Q: The target is a four helix bundle protein from Bdellovibrionales: MIEKFDAFVLAKEFYDKSKYLKLPPFLKDQLLRASSSIALNLAEGSGKRTLEDQRRFYSIAFGSLRECQAILMLENINDPNLIKMADRLGAMLFKLSRSKTEKTDRKQ

The starting nanobody, numbered sequentially along its chain, is: QVQLQESGGGLVQAGGSLRLSCAASGNISSISITGWYRQAPGKEREFVASILSSGFIFYADSVKGRFTISRDNAKNTVYLQMNSLKPEDTAVYYCAVNLKRPSIYPEELDYWGQGTQVTVSS

A: All structures and binding outcomes here are computed predictions, not assay measurements.

Q: The first round is F56→Y + F58→W in the binder's CDR2. F56 rests against target F8 and A43, while F58 only grazes target K12. What happens?

A: The pair is predicted to improve binding and becomes the template, the design that further changes build on. Y56 keeps the A43 contact, and W58 spreads across target K12, Y15, S36, A39 and L40. The larger ring probably covers this surface better, though neither change is tested alone.

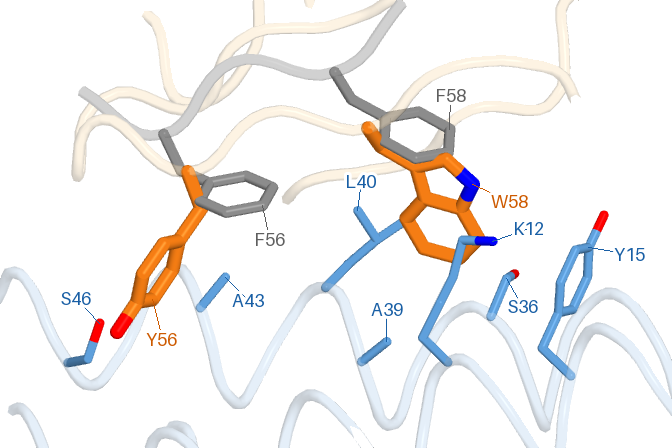
F56→Y + F58→W near target K12, Y15, L40 and A43, with old side chains gray, new ones orange and target residues blue. Dashes in these pictures mark polar contacts in a single prediction; the description keeps to bonds found in a majority of the models.

Q: In CDR3, S103 brushes target L40 and I104 sits against it. What about S103→W + I104→L?

A: The variant scores far below the template and has no reliable pose. Added bulk or altered branching may spoil the fit around L40.

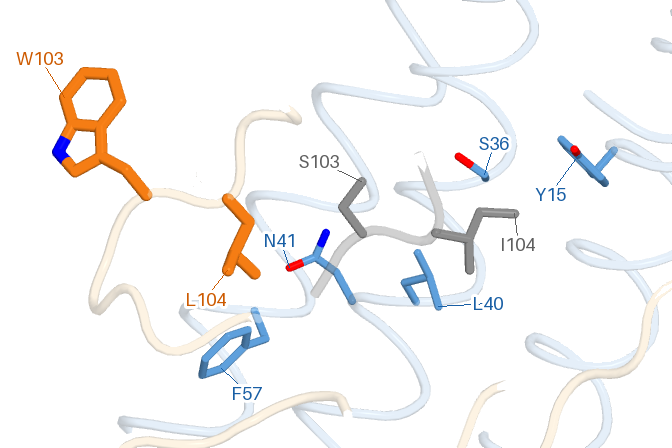
S103→W + I104→L overlaid on the template's pose, near target S36, L40 and N41.

Q: E108 in CDR3 forms a salt bridge with target R33. How does E108→Y fare?

A: It is predicted to impair binding, so E108 stays. The tyrosine's placement is uncertain, but losing the negative charge opposite arginine is a likely cause.

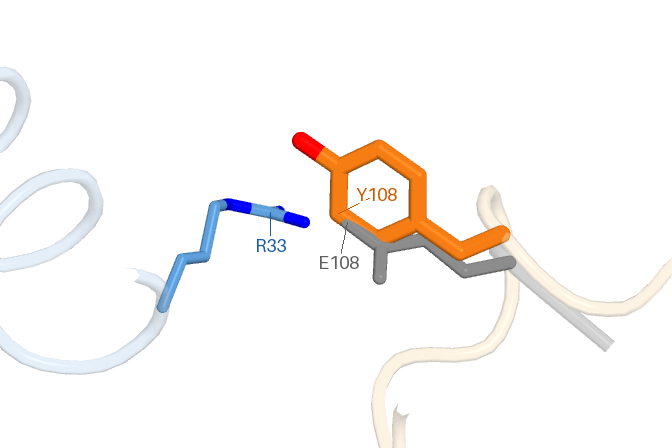
E108→Y beside target R33.

Q: Y105 in CDR3 lies against target L32 and R33 and hydrogen-bonds to the L32 backbone, while S103 skims target L40. What does S103→M + Y105→L do?

A: The calculation strongly disfavors it and gives no dependable pose. Leucine lacks tyrosine's ring and hydroxyl, which may matter, though methionine could contribute too.

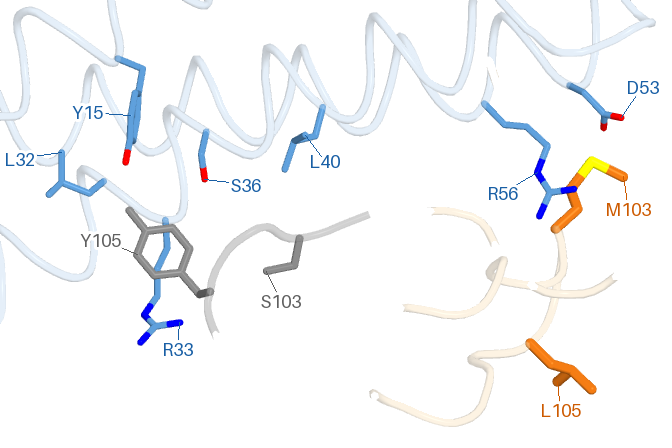
S103→M + Y105→L overlaid on the template's pose, near target L32, R33 and L40.

Q: And Y105→G alone, at that same contact with target L32 and R33?

A: This is expected to be a much weaker binder. Its pose is unresolved, but glycine presumably leaves that surface uncovered and loosens the loop.

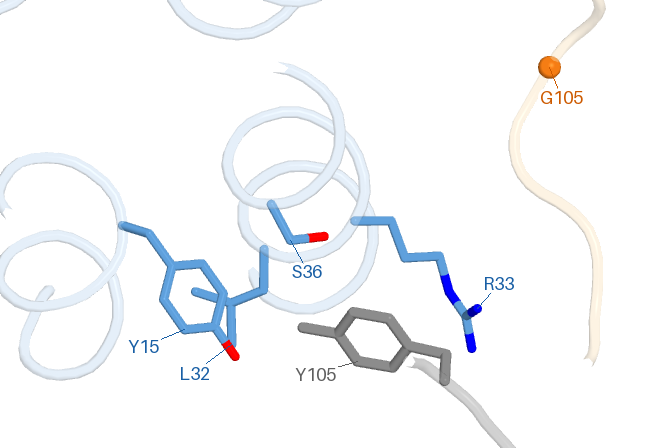
Y105→G overlaid on the template's pose, near target Y15, L32 and R33.

Q: P102 in CDR3 touches target L40 and N41. What comes of P102→L?

A: It is predicted to boost binding and joins the template. L102 keeps both contacts and also reaches target E44 and F57, suggesting that a longer nonpolar side chain fills this space better. Elsewhere, binder S54 gains packing and a hydrogen bond with target E44, while binder L52 loses touch with target A43.

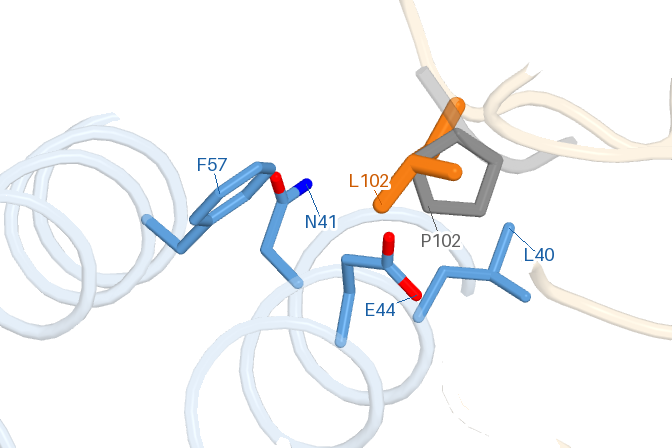
P102→L among target L40, N41, E44 and F57.

Q: S54 in CDR2 hydrogen-bonds to target E44 and the A43 backbone, while L109 in CDR3 has no consistent target contact. What about S54→A + L109→M?

A: The pair scores above the template and replaces it. A54 gives up serine's side-chain hydrogen bonds but still touches E44 and bonds to it through its own backbone. M109 finds no lasting partner. The hydroxyl seems dispensable, but the contacts don't explain the gain.

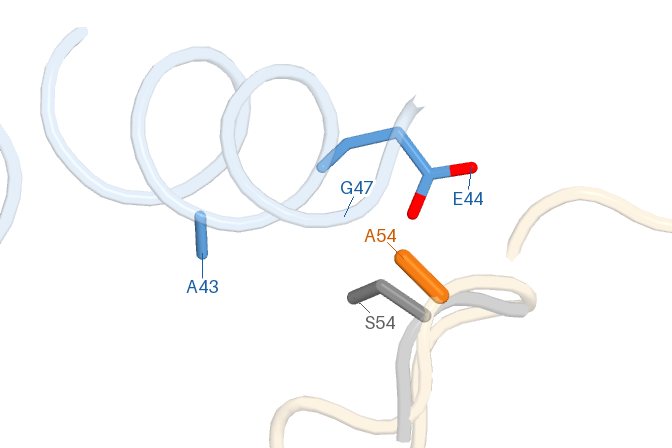
S54→A beside target A43, E44 and G47.

Q: L52 in CDR2 now nestles against target L40, A43 and E44. How does L52→F do?

A: It is predicted to diminish binding sharply, and no clear pose emerges. A rigid aromatic ring is probably too bulky for the space leucine occupies.

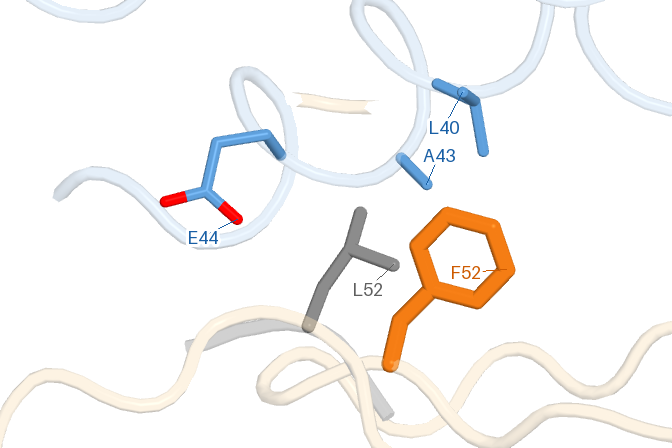
L52→F near target L40, A43 and E44.

Q: S53 in CDR2 hydrogen-bonds to target E44, and binder E108 leans on target R33 while pairing with its charge. What follows from S53→Y + E108→D?

A: The variant scores far below the template. D108 keeps the salt bridge without the packing. Y53 only grazes target E44 and G47, and binder L52 and A54 lose their E44 contacts, so tyrosine may be pushing CDR2 away. The shorter acid could also cost something.

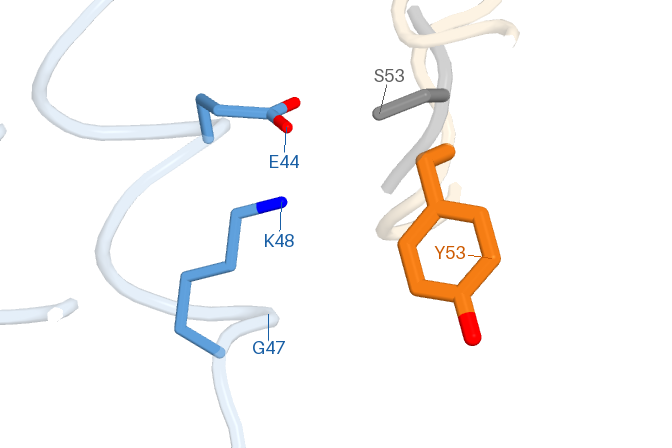
S53→Y near target E44, G47 and K48.

Q: What about S53→Y + S103→V, replacing the serines that bond to target E44 and brush target L40?

A: This is heavily disfavored by the calculation, with no trustworthy pose. Both variants with Y53 fare poorly, which hints at crowding, although neither isolates it.

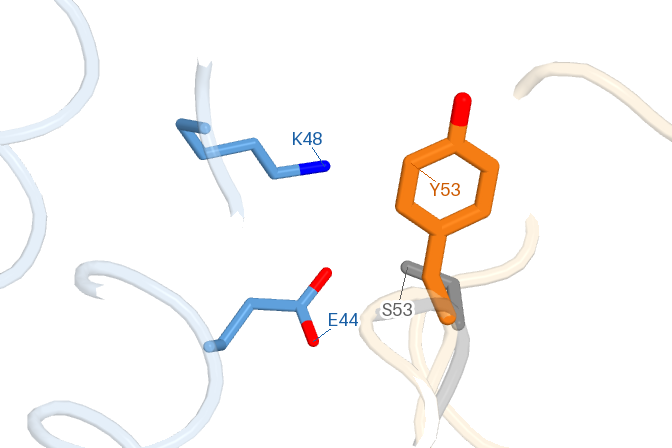
S53→Y beside target E44 and K48.

Q: Binder A54 contacts target E44, and W58 spans target K12, Y15, S36, A39 and L40. What does A54→G + W58→F give?

A: It is expected to be a far weaker binder and cannot be placed reliably. The smaller ring probably covers less of that patch, and glycine may make CDR2 too flexible.

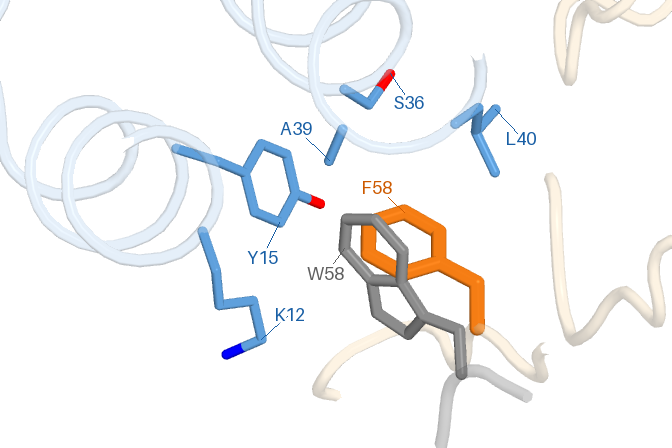
W58→F against target K12, Y15, S36, A39 and L40.

Q: Binder Y105 now hydrogen-bonds to target Y15, still resting on target L32 and R33. How about Y105→Q?

A: It is predicted to impair binding severely, leaving the pose uncertain. Glutamine can also form hydrogen bonds, so tyrosine's flat ring and reach seem to matter.

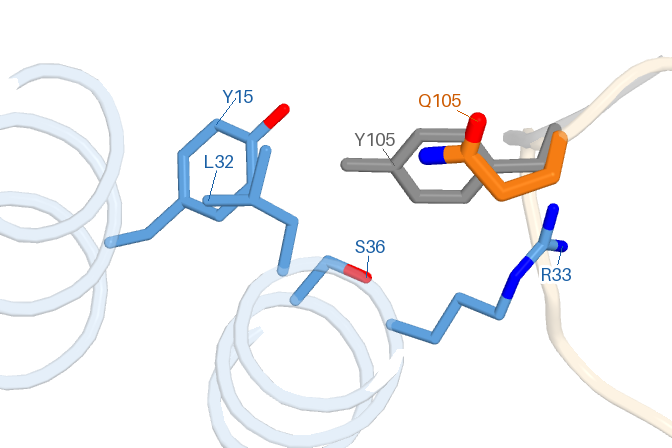
Y105→Q overlaid on the template's pose, near target Y15, L32 and R33.

Q: Binder L102 meets target L40, N41, E44 and F57. What happens with L102→I?

A: It scores below the template, so leucine stays. I102 keeps those contacts except N41, while binder Y56 picks up target L40. Branching closer to the backbone probably suits this space less well.

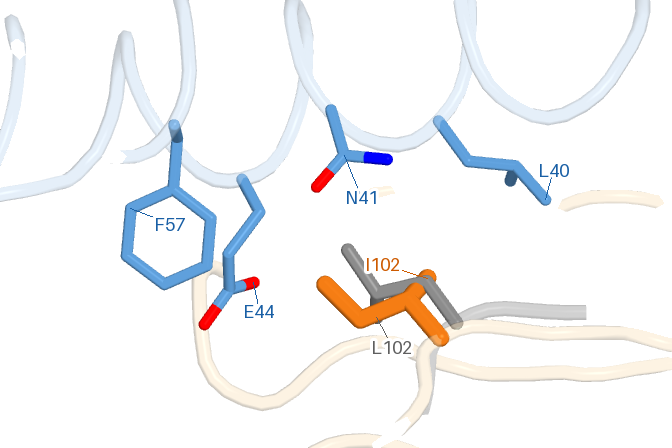
L102→I among target L40, N41, E44 and F57.

Q: Binder W58 covers the patch around target Y15 and shares target L40 with binder I104. What of W58→M + I104→W?

A: The calculation strongly disfavors the pair and settles on no clear pose. Methionine may be a poor substitute for the broad ring, tryptophan may crowd position 104, or both.

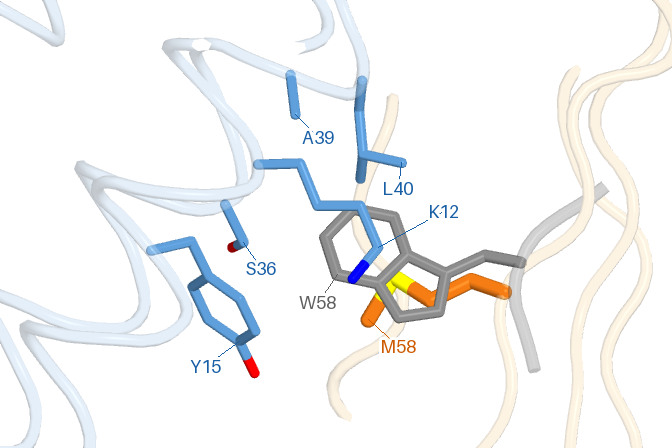
W58→M near target K12, Y15, S36, A39 and L40.

Q: Binder Y56 now touches target F8 and A43, and S103 still skims target L40. How does Y56→F + S103→T turn out?

A: It is favored by the calculation and becomes the template. F56 and T103 make the same contacts as their predecessors. Binder A54 gains contact with target G47, while binder S53 loses its hydrogen bond to target E44. These shifts offer no clear reason for the gain.

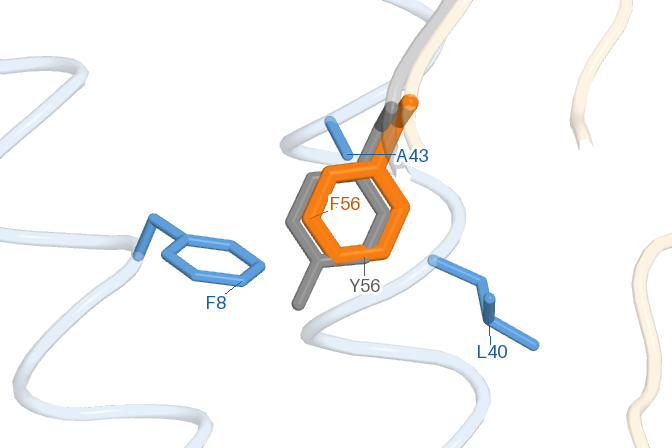
Y56→F beside target F8, L40 and A43.

Q: I28 in CDR1 has no stable target contact, and binder F56 lies on target F8 and A43. What about I28→T + F56→Y?

A: It scores about level with the template, which is kept. T28 also lacks a steady partner, and Y56 touches the same residues as F56. Either ring seems acceptable, hinting that T103 helped in the previous round, though no single change tests this.

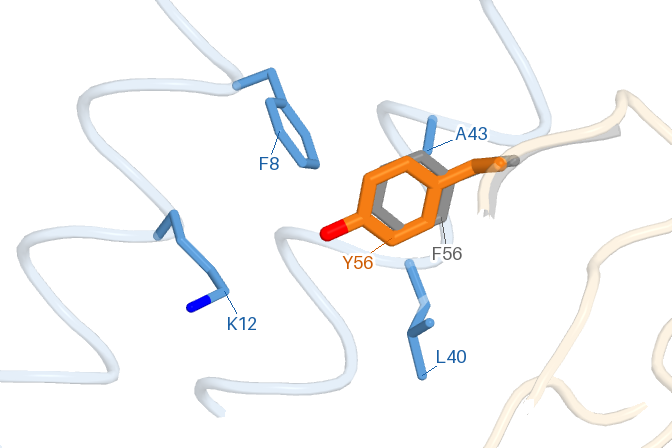
F56→Y near target F8, K12, L40 and A43.

Q: Which design is best overall?

A: The one carrying S54→A + F58→W + P102→L + S103→T + L109→M. It is expected to be a much stronger binder than the starting nanobody, and its interface is confidently modelled. Its sequence is: QVQLQESGGGLVQAGGSLRLSCAASGNISSISITGWYRQAPGKEREFVASILSAGFIWYADSVKGRFTISRDNAKNTVYLQMNSLKPEDTAVYYCAVNLKRLTIYPEEMDYWGQGTQVTVSS

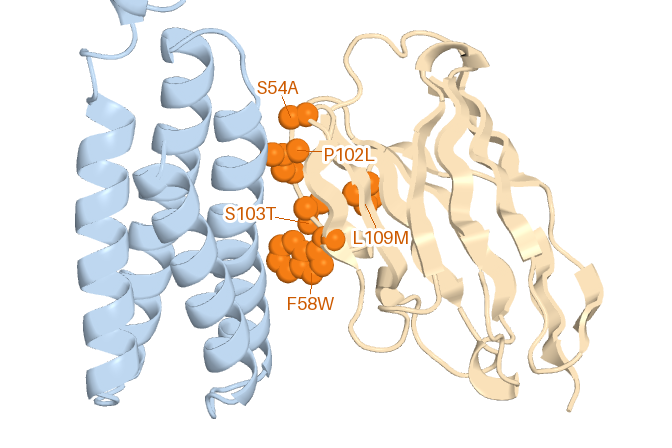
The final complex, with the target pale blue, the binder pale orange and side chains that differ from the start as orange spheres.

Q: What does this target want from a binder?

A: The predictions favor closely fitted nonpolar side chains around target L40: leucine at binder positions 52 and 102, isoleucine at 104, and a broad tryptophan at 58 that extends to target K12 and Y15. They also favor tyrosine at 105 against target L32 and R33, and accept phenylalanine or tyrosine at 56 over target F8 and A43.

Small residues at binder positions 53 and 54 appear to let the CDR2 backbone bond to target E44. Acidic side chains complete the modelled interface, with binder E107 and E108 pairing with target R33, and framework D61 with target K19.

Single changes argue against an aromatic ring at 52, isoleucine at 102, removing the ring at 105 and trading away the charge at 108. Paired changes suggest, less firmly, avoiding bulky residues at 53, 103 and 104 and smaller ones at 58.